A nanobody against a bacterial DUF4878 protein

Our target is a bacterial protein containing a DUF4878 domain, and the sequence we use may be just one domain of it.

Target sequence: MKNTKYLSVLLAALFLFAACGKSGDSSLSDPKGSIAYQFELLKAGDVDKLKACFTERLRERITKDLVDKAKEKAGQYTIDDLFASSESGEYEGKKTTKVKMKNGRTLTTLVETDGKWLADTIWFN

Starting nanobody, 115 residues: QVQLVESGGALVQPGGSLRLSCAASGFDIDDLEPRWYRQAPGKEREWVAGMGPVYRITSYEDSVKGRFTISRDDARNTVYLQMNSLKPEDTAVYYCNVRKRGDYWGQGTQVTVSS

Predicted complex (target, then binder):
């Protein structure tokens, strides 16, 4: 009797955990998760978290003014428009993923740094 | 092999207009941030204008805002700088720039604004 109730609670907890597993910083461990997280942060206008999704050299260029302008334009594309396919590669000894848009253009190149896929182009600029 | 070639520089009178071109070959500029820089005699190279890769947000140095317009033609793989209401202070060698595996620059085109 009691074991059945605990099992039901565990299944519900696992379902809720799985549904929330795509949010936050853990999304950077996967190329598509990284782009989706960047897009949600852009729509939210979260400058500080958005900076952390980009390589170090780009962070000072990601200003509130830039993000606010890009947020106004965010509706031009959906996530499926931004991430249609990807191409694996390597640059200066680091793994890369070149992200292709639905229209065939390159969105950005992601560079793997310490298990995180960081964008090396301010694609929303 | 990546190559950038600027053209359109000329001698013009104050108040005149010019259109500079930057033709790219060996790569597509659609995923890059094309930029224009200029270098006046005896001065450091300075940023003039830029354009974003996806949303195409344009930006300008304050002294050229309202007079210069950056644009692009994807079919020609070319970036433009339309320069209106030119002043003697705009006299410089104009360079286009993109970053691919490092900063890549064209050879420059000379713009001279003089009576």
């Amino acid at each position: 009797m009691k074991n059945t109730k605990y099992l039901s609670v565990l299944l519900a907890a696992l379902f809720l955990f799985a549904a929330c597993g795509k949010s936050g910083d853990s999304s950077l461990s996967d190329p598509k998760g990284s782009i989706a997280y960047q897009f949600e942060l852009l729509k939210a206008g979260d400058v500080d978290k958005l900076k952390a999704c980009f390589t170090e050299r780009l962070r000072e260029r990601i200003t509130k003014d830039l993000v606010d302008k890009a947020k106004e334009k965010a509706g031009q594309y959906t996530i499926d428009d931004l991430f249609a396919s990807s191409e694996s590669g390597e640059y200066e000894g680091k793994k890369t993923t070149k992200v292709k848009m639905k229209n065939g253009r390159t969105l950005t190149t992601l560079v793997e740094t310490d298990g995180k896929w960081l964008a090396d182009t301010i694609w929303f600029n | 092999q990546v190559q950038l070639v600027e053209s359109g520089g000329a001698l013009v009178q104050p108040g005149g207009s010019l259109r500079l071109s930057c033709a790219a070959s060996g790569f597509d500029i659609d995923d890059l941030e094309p930029r224009w820089y200029r270098q006046a005699p005896g001065k450091e190279r300075e940023w003039v204008a830029g354009m974003g890769p996806v949303y195409r947000i344009t930006s300008y140095e304050d002294s050229v805002k309202g007079r210069f317009t950056i644009s692009r033609d994807d079919a020609r793989n070319t970036v433009y700088l339309q320069m209106n209401s030119l002043k003697p202070e705009d006299t410089a060698v104009y360079y286009c720039n993109v970053r691919k595996r490092g900063d890549y620059w064209g050879q420059g085109t000379q713009v001279t604004v003089s009576s």

The site combines helices, strands and loops. It offers hydrophobic side chains, including the target's Leu42, Tyr77, Trp123 and Phe124, along with basic ones such as Arg61 and Arg105. At the start, the nanobody's CDR2 lies against the hydrophobic residues, CDR1 reaches the target's Arg61 and Thr106, and CDR3 touches its Tyr91.

Nothing here is measured: every structure and every effect on binding is a computational prediction. Numbering is sequential along each chain and follows no antibody scheme. All mutations are in the binder, and each variant is built on the running best and compared with it.

1. We begin in CDR1 with D31G, which is predicted to improve binding. The binder's Asp31 rests against the target's Thr106, whereas glycine only grazes Thr106 and Thr121. Elsewhere, the binder's Tyr55 loses touch with the target's Leu42. These contacts don't explain the gain, though glycine may let the loop settle more comfortably. This variant becomes the running best.

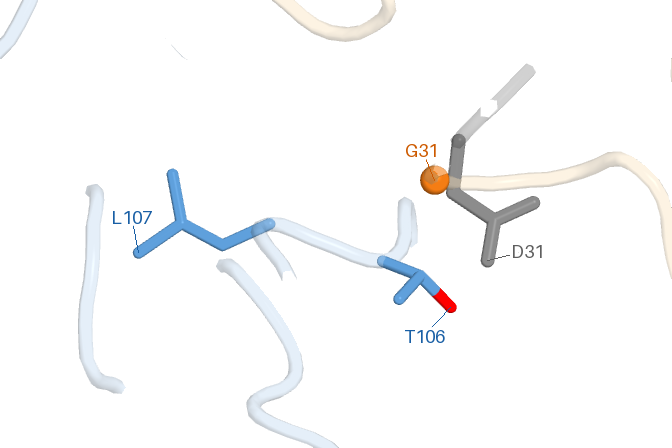
D31G beside the target's Thr106 and Leu107, with the old side chain in gray, the new one in orange and target residues in blue. Here and below, any dashes link polar atoms that lie close in one sampled model; the text follows the consensus of the predictions, so the two can differ.

2. Next comes Y55V in CDR2, and by the model this variant is far less likely to bind. The binder's Tyr55 lies against the target's Lys73, Gln76, Tyr77, Trp123 and Phe124. With valine, the model cannot place the nanobody reliably, so we have no new contacts to inspect. A short, branched side chain probably cannot span the surface that the ring covers. Tyrosine stays.

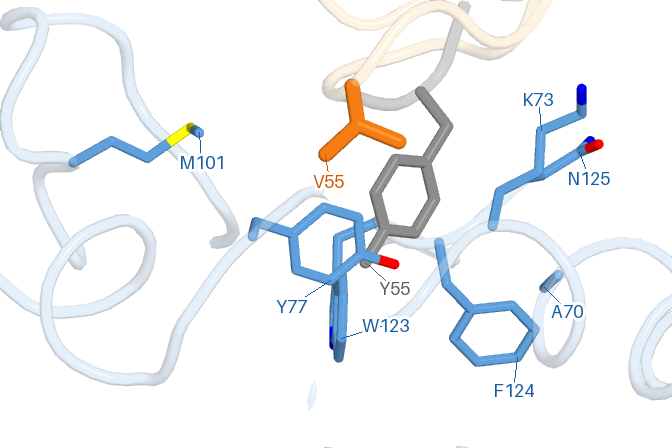
Y55V among target residues including Lys73, Tyr77, Trp123 and Phe124.

3. At the same position we try Y55F, and predicted affinity increases. Phenylalanine keeps the contacts with the target's Lys73, Tyr77, Trp123 and Phe124, gives up Gln76, and picks up Leu42, Ala70 and Ala74. Next door, the binder's Val54 loses its contact with Tyr77. The new partners are all nonpolar, which suggests that the ring fits this pocket better without a hydroxyl to accommodate. We carry Phe55 forward.

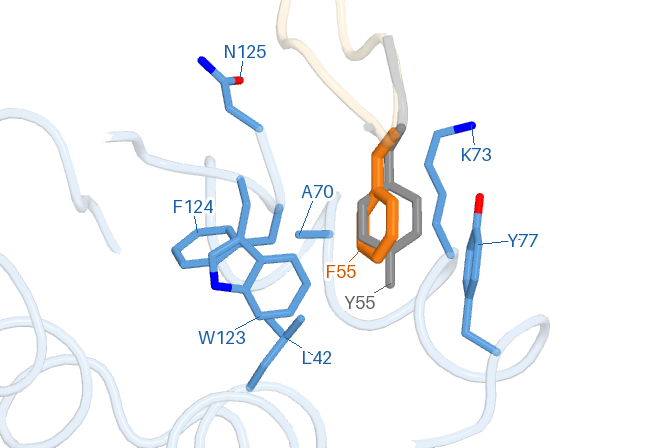
Y55F with the target's Leu42, Ala70, Lys73, Tyr77, Trp123 and Phe124.

4. Now we combine D30Y, V54T, F55L and R99A, spread over all three CDRs. Together they are predicted to impair binding severely, and no dependable pose emerges. In the running best, Asp30 forms a salt bridge with the target's Lys100 and hydrogen bonds with Thr106. Val54 touches the target's Met101 and Leu107, Phe55 fills its pocket, and Arg99 lies against the target's Arg57. With so much disturbed at once, this variant alone cannot tell us which change matters. We keep none of them.

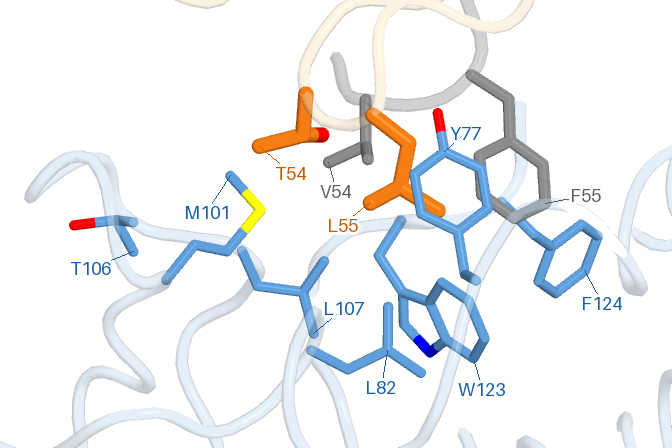
F55L and V54T, from the combined variant, near the target's Tyr77, Met101, Leu107, Trp123 and Phe124.

5. With F55M, the nanobody is predicted to bind more weakly. Methionine still reaches the target's Ala70, Lys73, Tyr77 and Phe124, but it misses Leu42, Ala74 and Trp123. Its long, flexible chain seems to stand in for part of the ring without matching its broad, flat face. The running best retains phenylalanine.

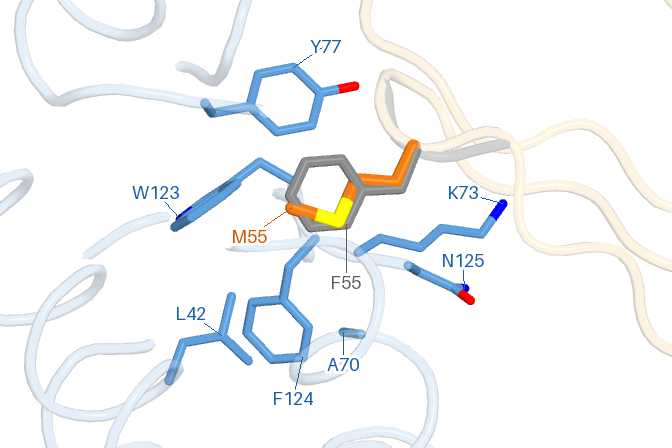
F55M surrounded by the target's Leu42, Ala70, Lys73, Tyr77, Trp123 and Phe124.

6. Staying in CDR2, we make G52L, and predicted affinity decreases sharply. The binder's Gly52 only brushes the target's Asn125, and with leucine there is no trustworthy model of the complex. A residue with little contact can still matter: there may be no room for a side chain here, or the loop may need a backbone shape that favors glycine. We leave Gly52 in place.

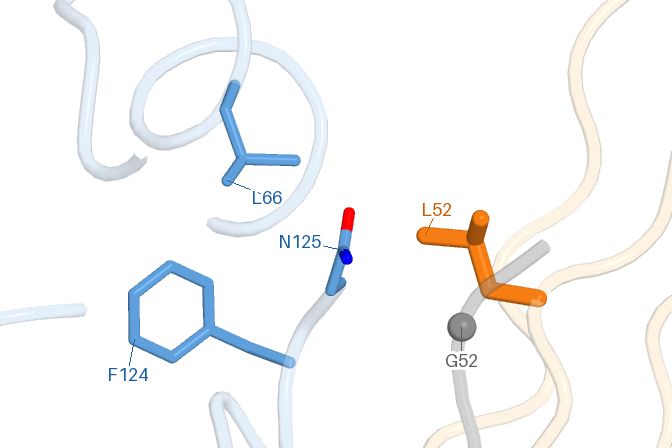
G52L near the target's Leu66, Phe124 and Asn125.

7. Here is D30Y on its own, and it is predicted to bind much more weakly. The binder's Asp30 pairs with the target's Lys100, lies against Arg105 and Thr106, and hydrogen bonds to both the backbone and the side chain of Thr106. Tyrosine keeps only the contact with Arg105. A small carboxylate appears well suited to this basic, polar patch, and a bulky neutral ring cannot reproduce its interactions. This mutation could by itself account for variant 4, although the others may contribute. Asp30 remains.

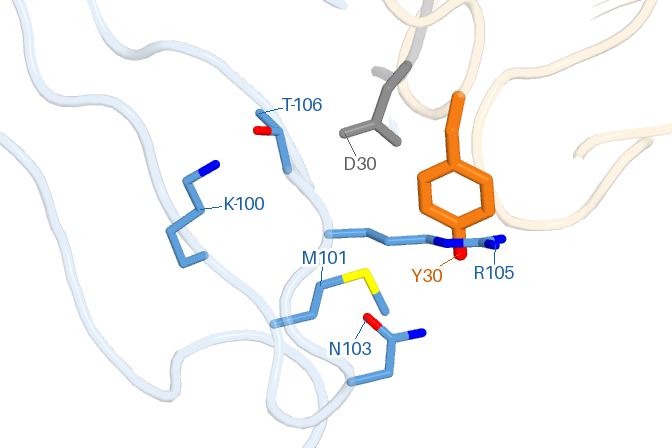
D30Y facing the target's Lys100, Arg105 and Thr106.

8. In CDR3, R101E leaves predicted affinity essentially unchanged. The binder's Arg101 sits against the target's Tyr91 and makes a backbone hydrogen bond to it. Glutamate loses that bond but keeps the packing. Since even a charge reversal makes so little difference, charge here seems unimportant in this version of the loop. The running best keeps its arginine.

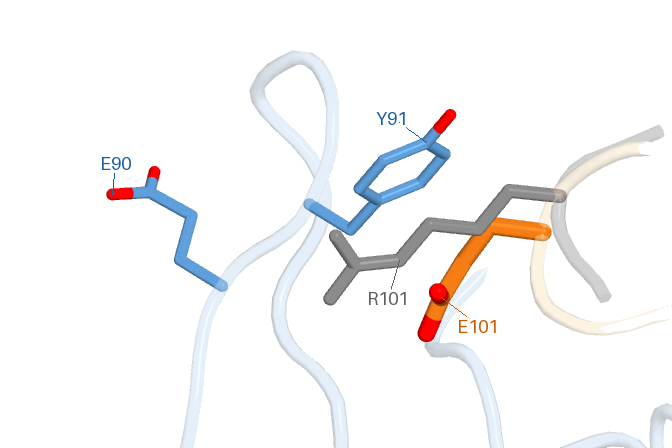
R101E next to the target's Glu90 and Tyr91.

9. We then introduce D30Y, E33F, F55W and I57Y together. The result is much less likely to bind, by the model, which finds no reliable way to dock it. Besides altering Asp30 and Phe55, this set removes the binder's Glu33, which forms a salt bridge with the target's Arg61, touches Thr121 and hydrogen bonds to Asn125. It also replaces Ile57, which lies along the target's Lys69, Ala70, Lys73 and Asn125. Lost charge pairing and crowding are both plausible causes. But D30Y is already very damaging alone, so we cannot judge the other mutations individually. The whole set is dropped.

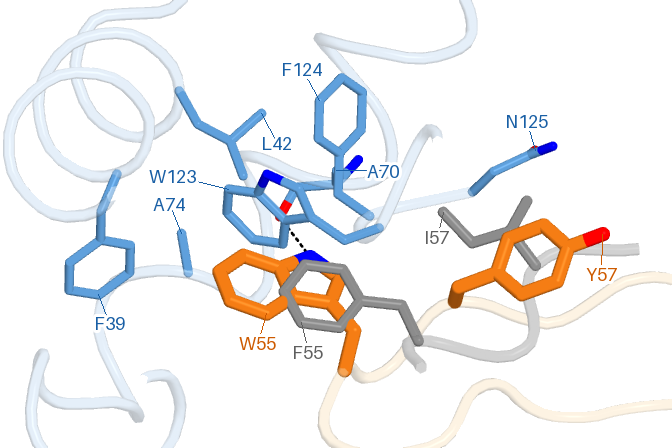
F55W and I57Y, from the combined variant, with target residues including Leu42, Ala70, Trp123, Phe124 and Asn125.

10. Returning to the pocket, F55T causes a large decrease in predicted affinity. Where phenylalanine reaches from the target's Leu42 and Ala74 to Trp123 and Phe124, threonine yields no credible pose. It is about as small as valine and also carries a hydroxyl, so it presumably leaves the hydrophobic surface poorly covered. We do not adopt it.

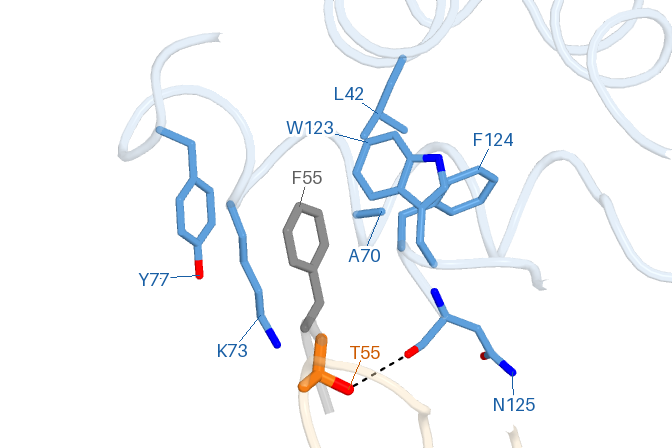
F55T with the target's Leu42, Ala70, Tyr77, Trp123 and Phe124.

11. G52Q is predicted to impair binding heavily. The light touch of Gly52 on the target's Asn125 again gives way to a complex that cannot be modelled with confidence. Polar glutamine fares like nonpolar leucine, which points to bulk or backbone geometry more than polarity. Glycine stays.

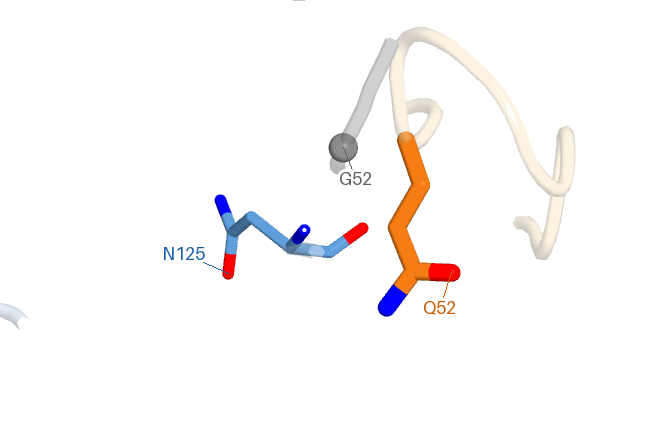
G52Q beside the target's Asn125.

12. Taken alone, F55L makes the nanobody far less likely to bind, by the model. The ring's contacts with the target's Tyr77, Trp123, Phe124 and their neighbors are replaced by no convincing pose at all, so variant 4 holds a second mutation that is harmful in isolation. Leucine is thoroughly hydrophobic, yet does worse than methionine. The pocket apparently asks for reach and shape as well, and we stay with Phe55.

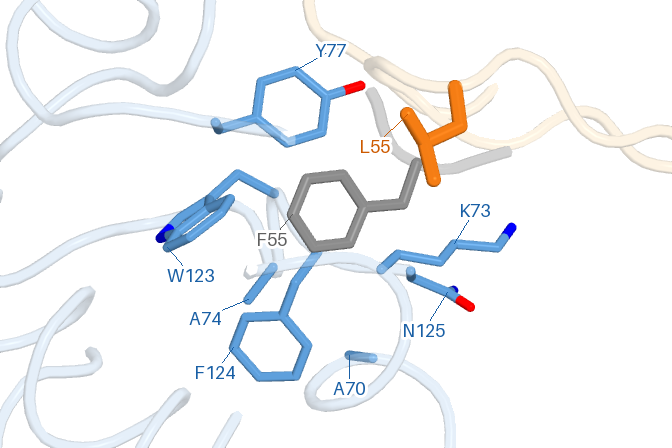
F55L among the target's Ala70, Lys73, Ala74, Tyr77, Trp123 and Phe124.

13. Back in CDR3, the R99Y variant is predicted to bind more tightly. The binder's Arg99 lies against the target's Arg57, putting positive charges close together. Tyrosine preserves the packing and adds a hydrogen bond to Arg57. The likely explanation is that a repulsion has been exchanged for a favorable polar contact. Tyr99 joins the running best.

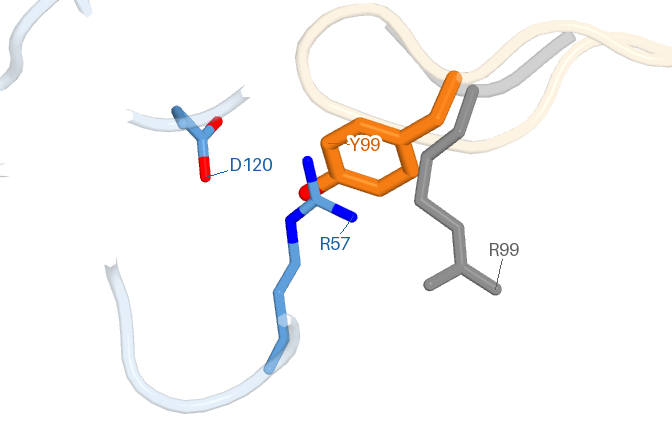
R99Y with the target's Arg57 and Asp120.

14. Now L32Y in CDR1 comes with K100G, G102R and D103E in CDR3, and predicted affinity increases. None of the replaced residues has a steady contact with the target, and neither does the new Tyr32 or Glu103. Gly100, however, makes a backbone hydrogen bond to the target's Arg57, and Arg102 skims Tyr91. Elsewhere, the binder's Pro53 gains contact with Asn125, Val54 with Trp123, and Arg101 with Thr109, while Tyr99 stops packing against Arg57. This looks like a resettling of the loops, for which no single mutation can take the credit. All four go forward.

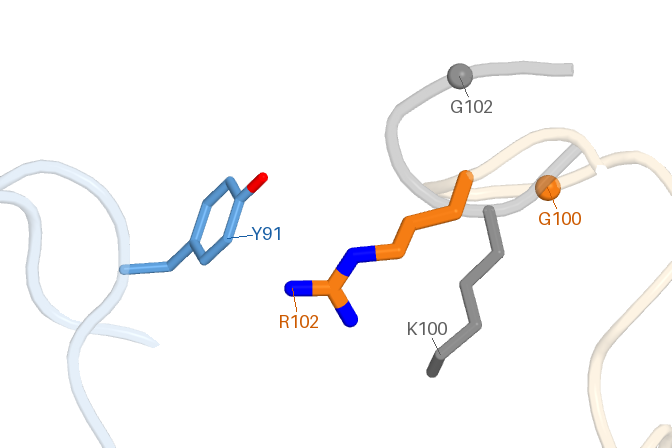
K100G and G102R near the target's Tyr91, with the old binder laid onto the new pose.

15. In CDR2, V54M is predicted to weaken binding greatly. Methionine keeps valine's contacts with the target's Met101, Leu107 and Trp123, and adds Tyr77. The binder's Phe55 gains a hydrogen bond between its backbone and that of the target's Asn125, while Glu33 loses its hydrogen bond to that residue. The contacts alone hardly explain so large a drop. Perhaps the longer side chain pushes the loop out of position. We keep valine.

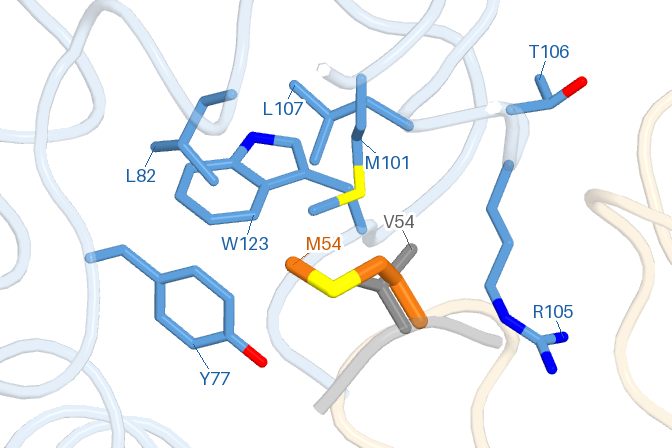
V54M with target residues including Tyr77, Met101, Leu107 and Trp123.

16. With Y32F in CDR1, the variant is about as likely to bind as the running best, by the model. Neither ring makes a lasting contact with the target, so the hydroxyl seems dispensable. Tyr32 is retained.

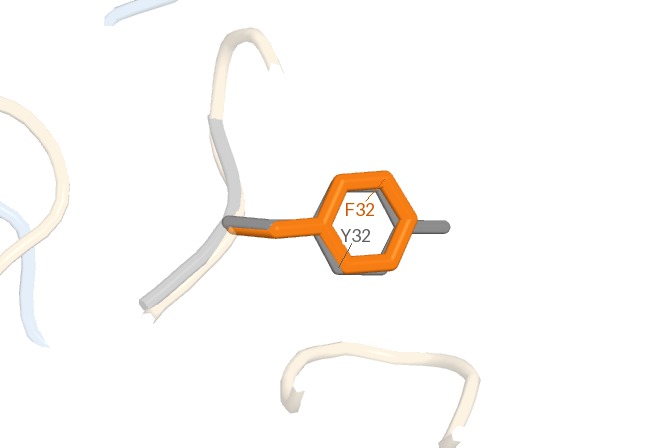
Y32F, with no target residue close enough to be drawn.

17. For G100A in CDR3, predicted affinity decreases. Alanine preserves the backbone hydrogen bond to the target's Arg57, and the binder's Tyr32 gains a contact with Thr121. But the binder's Arg101 no longer packs against the target's Thr109 and Asp120. The added methyl group may alter the loop enough to displace its neighbor. Gly100 stays.

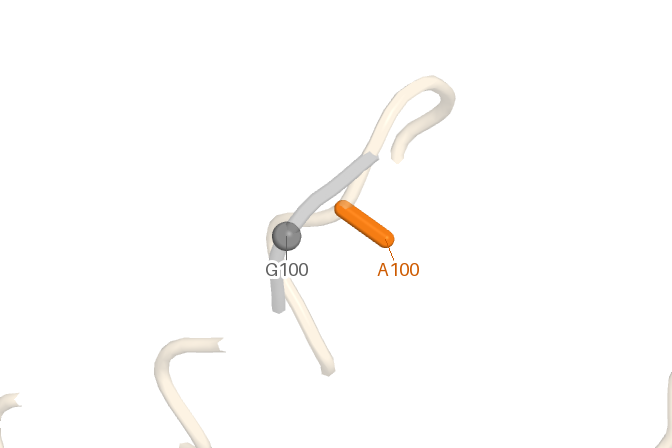
G100A, shown without target residues because none is near enough.

The best design overall is variant 14, which carries D31G, L32Y, Y55F, R99Y, K100G, G102R and D103E. It is predicted to bind far more tightly than the starting nanobody, and its interface is modelled with confidence.

Final sequence: QVQLVESGGALVQPGGSLRLSCAASGFDIDGYEPRWYRQAPGKEREWVAGMGPVFRITSYEDSVKGRFTISRDDARNTVYLQMNSLKPEDTAVYYCNVYGRREYWGQGTQVTVSS

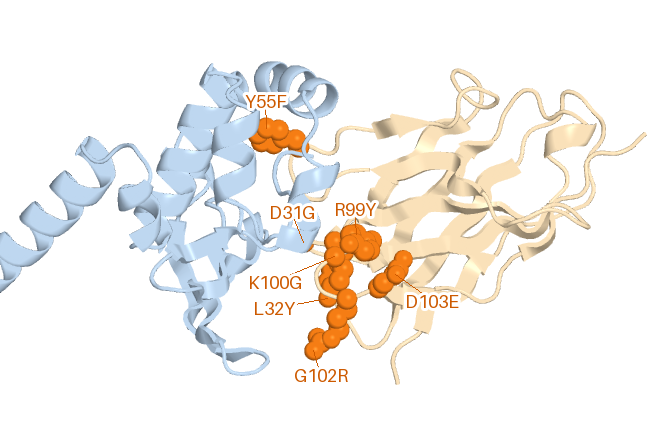
The whole final complex, with the target in pale blue, the binder in pale orange and the side chains that differ from the start as orange spheres.

So what does this target want from a binder? The predictions favor a hydrophobic center supplied by CDR2. At binder position 55, phenylalanine does best in the pocket formed by the target's Leu42, Ala70, Ala74, Tyr77, Trp123 and Phe124. Tyrosine and methionine do less well, and leucine, valine and threonine do much worse. Beside it, the predictions prefer compact valine to methionine at 54, and glycine to leucine or glutamine at 52. Pro53 and Ile57 complete the packing, though neither is tested alone.

Around that center, the predictions favor polar partners for the target's basic residues. The clearest case is the binder's Asp30, against the target's Lys100 and Thr106. In the final model, the binder's Glu33 also pairs with Arg61, and its framework Asp74 with Arg105, but their separate contributions are unknown. Facing the target's Arg57, tyrosine is preferred to arginine at 99. Glycine is preferred to alanine at 100, perhaps because it lets the binder's Arg101 reach Thr109 and form a salt bridge with Asp120. Glycine is also favored over aspartate at 31, while position 32 accepts either tyrosine or phenylalanine.

The changes to avoid, by these predictions, are giving up the ring at 55, adding bulk at 52, 54 or 100, trading the carboxylate at 30 for a large neutral ring, and placing a positive charge at 99 against the target's Arg57.